The target is a nucleic acid binding protein from Caldicellulosiruptor: MIVVSNTTPIIAFAKINRLEILEYLFGRIYISEGVYKELISNKKFIFEIEQITKSSFIIVKEAKNRLAVELIQKMHGLNMGESESIILFKELGGDLLIMDEKKGRKVASSLDIELTGTLGILLKAKQEGIIIELKPILEKLIESNIRISHELYKEILKSANEMF

The starting design is an 86-residue minibinder: MSFFDELLGLSSSTRKIFKKIFKYFKDFLKAKRSGNKSKASKAASKLLKAVLKVENDETTQKFLKEVLKYLDDGDADDFIDELEKI

In silico complex, binder last:
Amino acid sequence: MIVVSNTTPIIAFAKINRLEILEYLFGRIYISEGVYKELISNKKFIFEIEQITKSSFIIVKEAKNRLAVELIQKMHGLNMGESESIILFKELGGDLLIMDEKKGRKVASSLDIELTGTLGILLKAKQEGIIIELKPILEKLIESNIRISHELYKEILKSANEMF
Amino acid sequence: MSFFDELLGLSSSTRKIFKKIFKYFKDFLKAKRSGNKSKASKAASKLLKAVLKVENDETTQKFLKEVLKYLDDGDADDFIDELEKI
């Protein structure tokens, strides 16, 4: 299984100290050089950066078709990380793309790319017994300034059988 | 060697894909000029999907460079004129 991730999901799992969930579910995940540079260059994420750089299961690869990356950026208005993640996914023959951003997910979906996100991964982690209760983890994400709408919070807890 | 000359040297199946790419690029430009963001987004997705099916060879790179140049400032009119002859 070849899994590619964008920046935001990796930051989310690092912020809650649960990067091991990604390793347990997927074994290895691939990120573009642009995603990696974005992750390690943000000085407000010092503790997250340390966790990420120690994670041998996170593999950095170059998205080689730079003109296609630029095409996505200009025609769809995606940022570098989103654009590189989509192109890298295609170059690796990827099976699953981890991406949270609405616009990037829409473009990936239009290319018939299989998607998941931070919350979908957390649901799967509960289903596999890696986490026991989803609600405390969602609260930790919210405390870490990860935006989760009230509607989505309720929907995810209902899906996890924790909405009561 | 011109983009047209290189295109003529390609397989029949590859030329058909480039004709689709040209069509989708024209569709994107038309939709963008008319202010139809939904049609422009759909044409952009079709163009991208078609581009990813061809080899990233010199011909494809030349085409993408002209497309990107035109998207920046409209400075690809000669390239568009040549493509319309195909």

The site is mostly helical. The target presents hydrophobic L67, A68, L71, I72, M75, I87 and L111 alongside polar E70, K74, H76, K90 and S110, while its loops contribute K64, N65 and D112. The binder meets this surface mainly with helices 3 and 4. All the structures here are computed models, and the binding outcomes are predictions drawn from them, not measurements.

We begin with D72→N in binder helix 4. The aspartate forms a salt bridge with target K74 but sits near the like charge of target E70. In silico, this swap should not alter affinity. The asparagine hydrogen-bonds to K74, and losing an attraction may roughly cancel losing a repulsion. The starting design remains the best design so far.

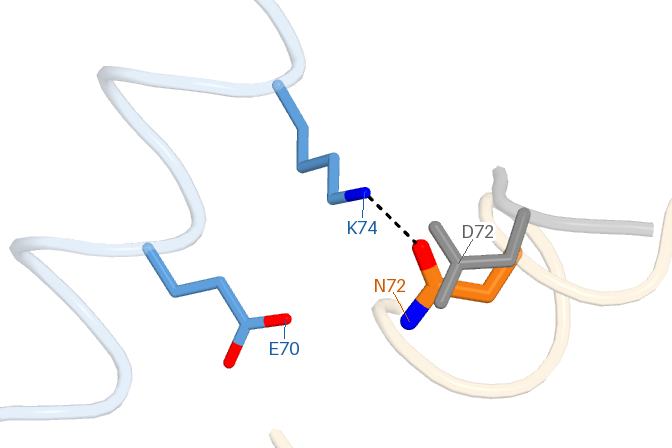
Close-up of D72→N near target E70 and K74, with the old side chain in gray, the new one in orange and target residues in blue. In every panel, a dashed line is a polar contact in that particular model; some don't hold up in repeat predictions, and the text doesn't count them.

Binder K65, also in helix 4, rests against target L67, and the next mutant carries K65→F. I read the prediction as a loss for binding. The ring reaches both L67 and E70, but binder L52 loses target I87 and binder L71 loses target M75. Extra bulk here may disturb packing farther away, and the lysine stays.

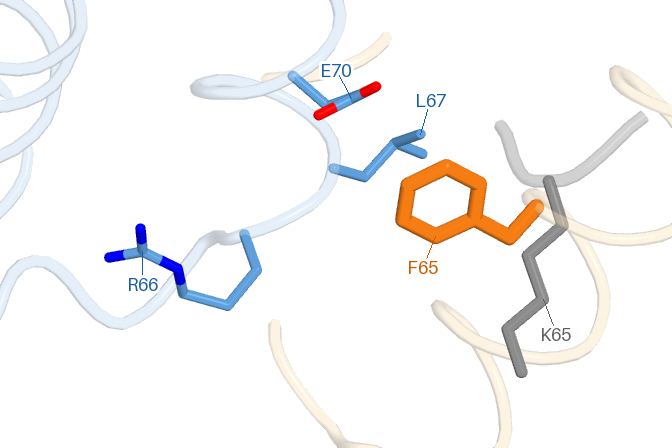
K65→F beside target R66, L67 and E70.

V67→I lengthens a helix 4 side chain that only grazes target L71. This mutant is predicted to bind more strongly and becomes the best design so far. The isoleucine still only grazes L71, so the contacts do not explain the gain. Its extra carbon may help the binder's own packing.

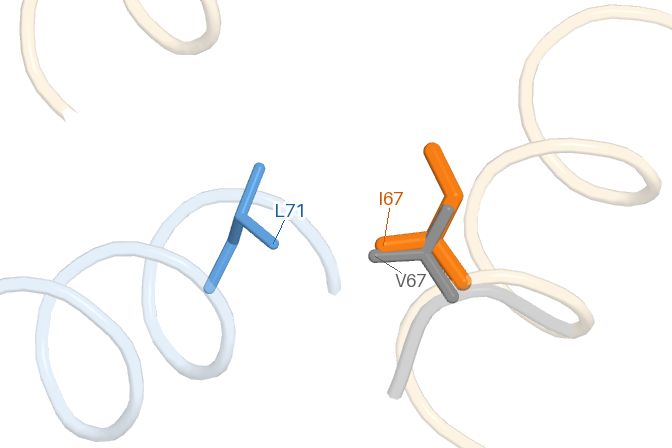
V67→I near target L71.

N56→H changes the binder loop between helices 3 and 4, where the asparagine lies against target N65. The swap is predicted to be unfavorable for binding and is dropped. Histidine keeps that contact and adds a hydrogen bond to N65, so the contacts offer no clear reason. Perhaps a rigid ring suits this loop less well than an amide.

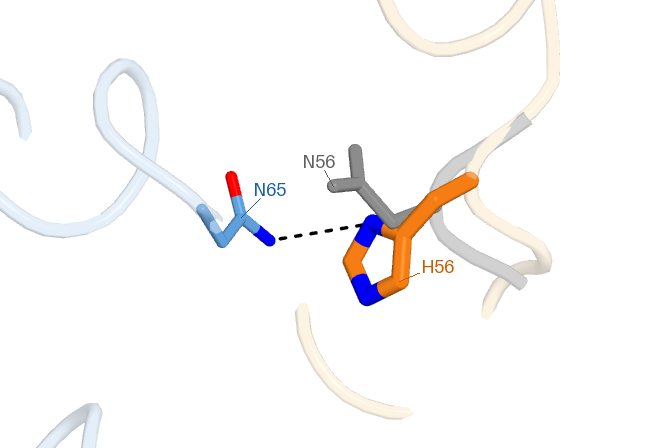
N56→H beside target N65.

In binder helix 2, F28 sits against target M75. The model suggests that F28→Y leaves complex formation unaffected. Tyrosine meets the methionine too, and its hydroxyl finds no target partner, so the ring they share probably does the work. Phenylalanine is retained.

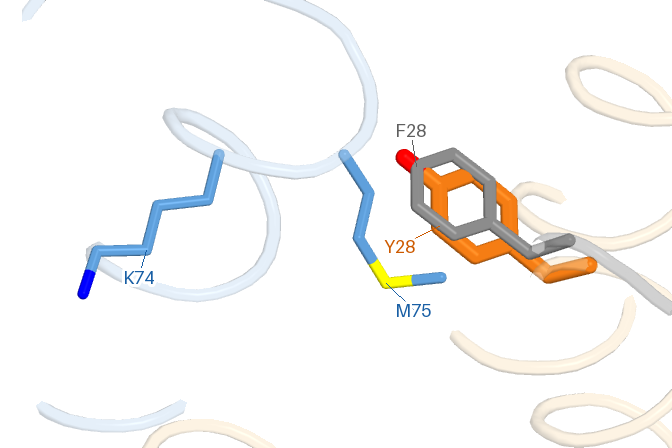
F28→Y near target K74 and M75.

L68→K puts a charge in helix 4 where the leucine spans target L67, E70 and L71. In silico, it should lower affinity sharply. Lysine still touches L67 and forms a salt bridge with E70, but it loses target L71, as does binder L47. The new ion pair apparently cannot repay the lost hydrophobic packing, and the leucine stays.

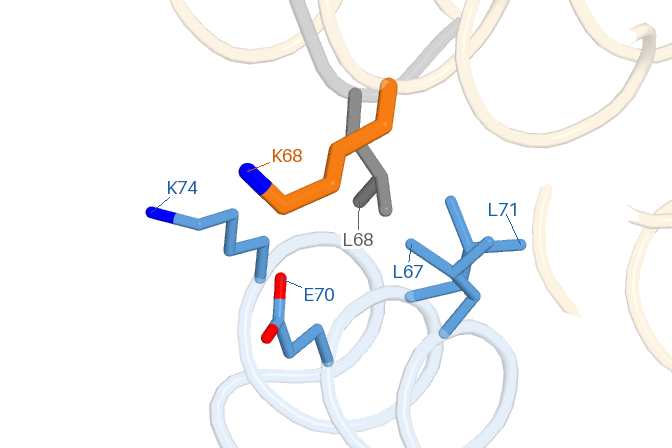
L68→K among target L67, E70, L71 and K74.

Back in the binder loop, N56→T shortens and branches the side chain that touches target N65. As I see the modeled result, this is a large loss for binding, so it is set aside. Threonine makes no lasting target contact, and binder L47 slips off target L71. It is probably too short, and branching near the backbone may also strain the loop.

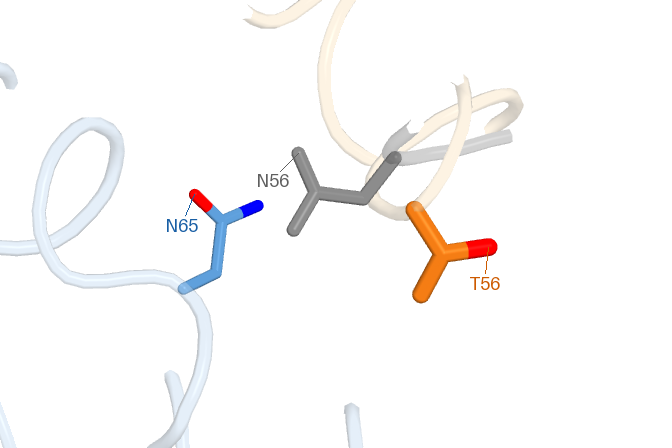
N56→T near target N65.

Binder L71, not to be confused with the target's L71, lies in helix 4 against target M75. With L71→Y, the binder is predicted to bind more weakly than the best design so far. Tyrosine leaves M75 to lean on target K74 and hydrogen-bond to its backbone. Binder F25 picks up M75, while binder K49 trades its salt bridge with target D112 for a hydrogen bond to the target S110 backbone. The larger, more polar side chain seems to shift the fit, and it is not kept.

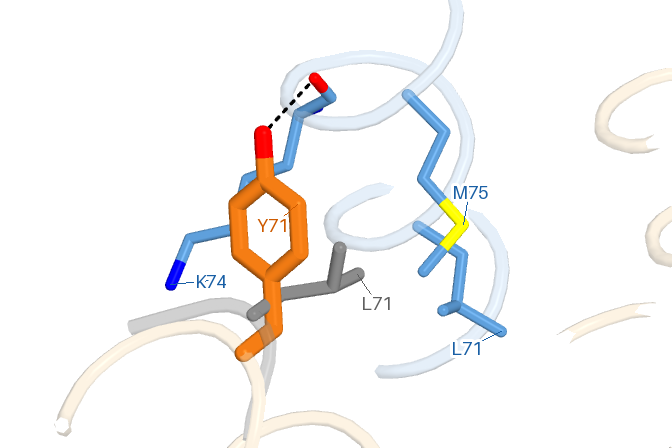
Binder L71→Y beside target L71, K74 and M75.

L64→A trims a helix 4 leucine that presses on target L67. The swap is computed to be strongly unfavorable for binding and is discarded. Alanine hardly reaches L67 and no other contact changes, which suggests that the leucine's hydrophobic bulk fills space that needs filling.

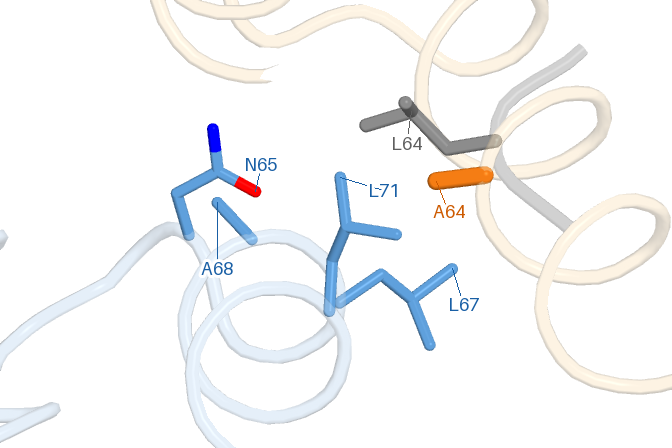
L64→A near target N65, L67, A68 and L71.

The next mutant, L71→Q, puts an amide in place of the binder leucine that touches target M75. Going by the prediction, it strongly disfavors complex formation. Like tyrosine, glutamine leaves M75 for target K74, but without the backbone hydrogen bond. Together the two swaps suggest that this position prefers a nonpolar side chain, and leucine remains.

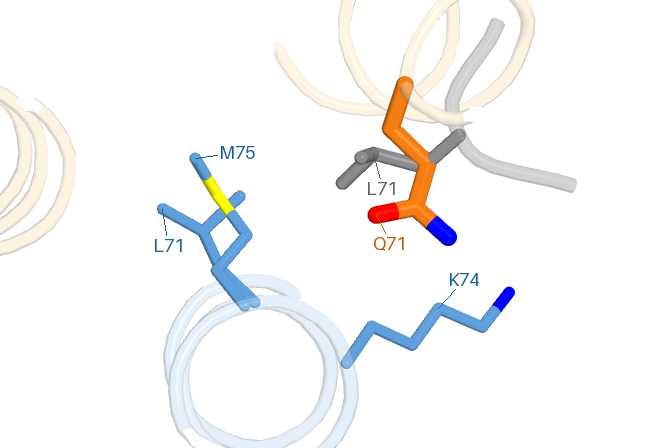
Binder L71→Q beside target L71, K74 and M75.

L68→F puts an aromatic ring where the binder's leucine contacts target L67, E70 and L71. In silico, affinity should fall steeply, so the swap is dropped. Of those three partners, the ring keeps only L71, the very one lysine lost. Being hydrophobic is apparently not enough, and leucine's shape may be what lets it reach all three.

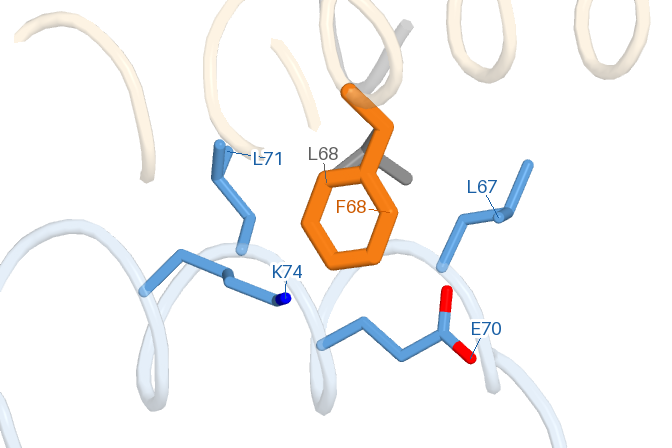
L68→F among target L67, E70, L71 and K74.

F18→W enlarges a residue in binder helix 2 that has no consistent contact with the target. To my eye, the prediction is a gain for binding, and this mutant, which also carries I67, becomes the best design so far. Tryptophan has no consistent target contact either, so the interface does not explain the result. The larger ring might steady the binder's fold.

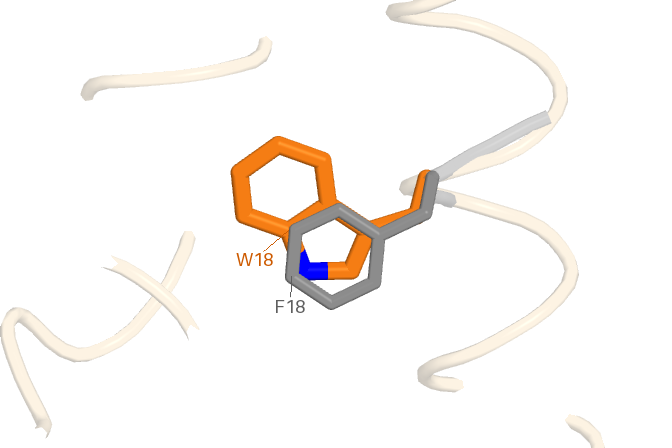
F18→W, with no target residue close enough to be drawn.

N56→Q adds one carbon to the binder loop residue that lies against target N65. This mutant is expected to bind about as strongly as the best design so far, which stays in place. Glutamine hydrogen-bonds to N65, while binder L52 loses target L111. Keeping an amide within reach of N65 may be why it is tolerated where histidine and threonine are not.

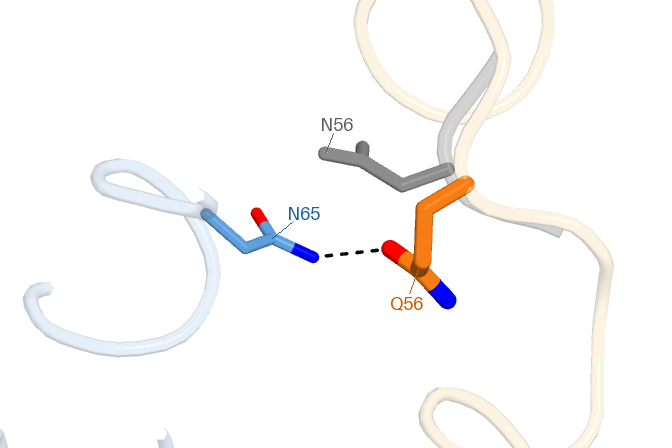
N56→Q beside target N65.

In helix 3, binder L52 currently touches target K90 and L111. L52→F is predicted to be favorable for binding and joins I67 and W18 in the best design so far. The ring keeps both partners and also reaches target I87, probably filling this hydrophobic patch more completely. Nearby, binder S45 and K49 gain hydrogen bonds to target H76 and the S110 backbone, respectively. Binder L48 moves from target L111 to target L71, and binder L71 lets go of target M75, so that particular contact appears dispensable.

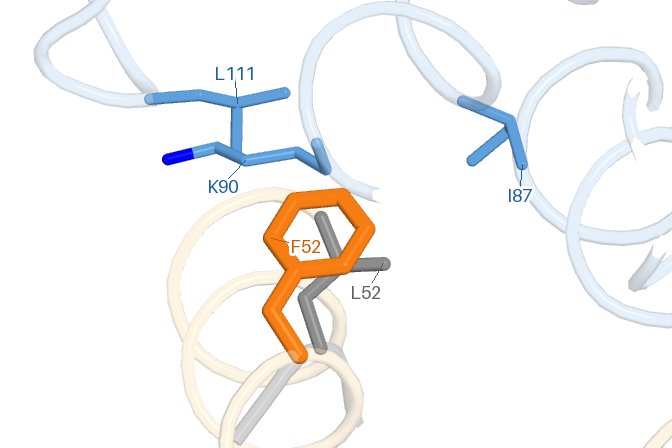
L52→F among target I87, K90 and L111.

F28→Y returns on this updated binder, whose F28 still rests on target M75. The computed result is that it likely leaves complex formation unaffected. Tyrosine again keeps the M75 contact and adds nothing, suggesting that the hydroxyl is tolerated but idle. Phenylalanine stays.

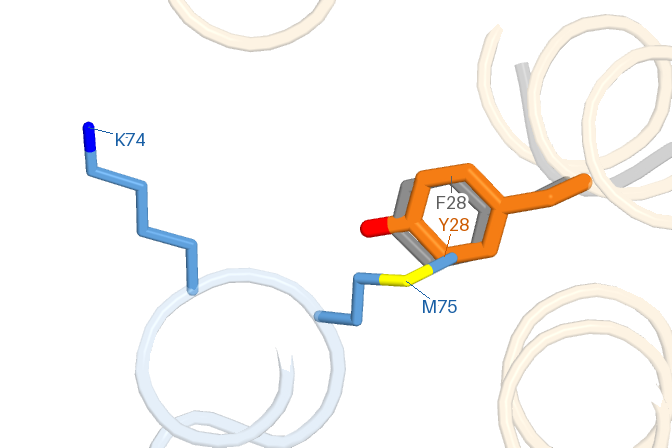
F28→Y in the updated binder, near target K74 and M75.

N56→G removes the binder side chain that now both touches and hydrogen-bonds to target N65. In silico, it should lower affinity, and it is not kept. Glycine has no stable target contact and may loosen the loop. Threonine also loses N65 yet carries a larger predicted penalty, hinting that its branched shape has a cost of its own.

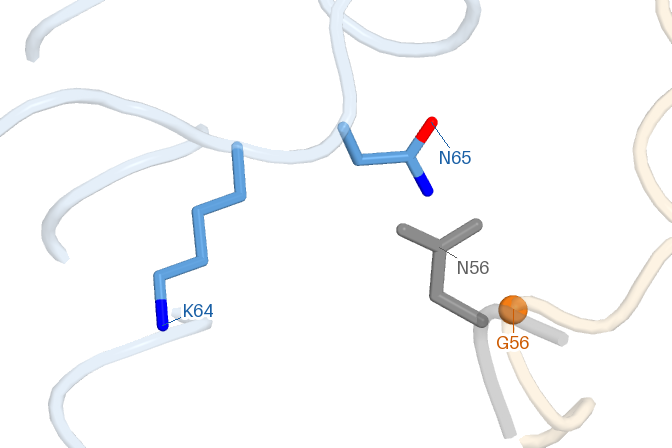
N56→G near target K64 and N65.

The best design overall carries V67→I, F18→W and L52→F. It is predicted to bind far better than the starting design, and its interface is modeled with confidence. Its sequence is: MSFFDELLGLSSSTRKIWKKIFKYFKDFLKAKRSGNKSKASKAASKLLKAVFKVENDETTQKFLKEILKYLDDGDADDFIDELEKI

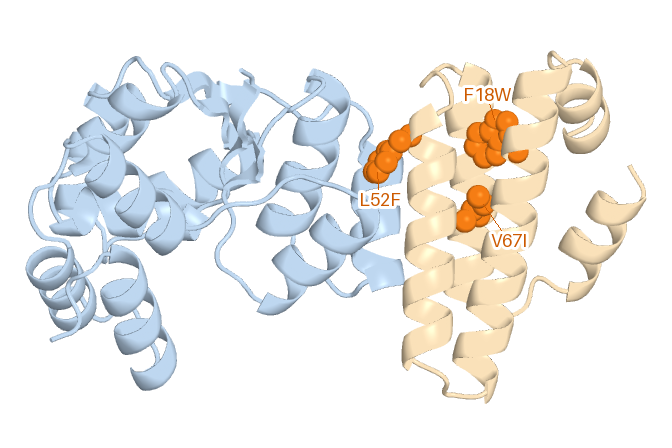
The whole final complex, with the target in pale blue, the binder in pale orange and the side chains that differ from the start as orange spheres.

For this target, the predictions favor closely fitted hydrophobic side chains with polar contacts around them. Keep leucine at binder position 64 against target L67, at 68 across target L67, E70 and L71, and at 71, which ends up against target K74. Phenylalanine suits binder position 52, facing target I87, K90 and L111. At binder position 28, either phenylalanine or tyrosine covers target M75. Binder A44, L47 and L48 complete the packing around target L71, I72, M75 and H76, though no swap tests them.

Among the polar contacts, the predictions favor an amide, asparagine or glutamine, at binder position 56 for target N65, and accept aspartate or asparagine at 72 for target K74. Binder S45 and K49, also untested, engage target H76, S110 and D112. Isoleucine at binder position 67 and tryptophan at 18 are favored despite little or no target contact.

The models argue against shrinking binder L64, putting lysine or phenylalanine at 68, tyrosine or glutamine at 71, phenylalanine at 65, or histidine, threonine or glycine at 56. A new hydrogen bond or salt bridge is not by itself a predicted gain, especially when it costs packing that already fits.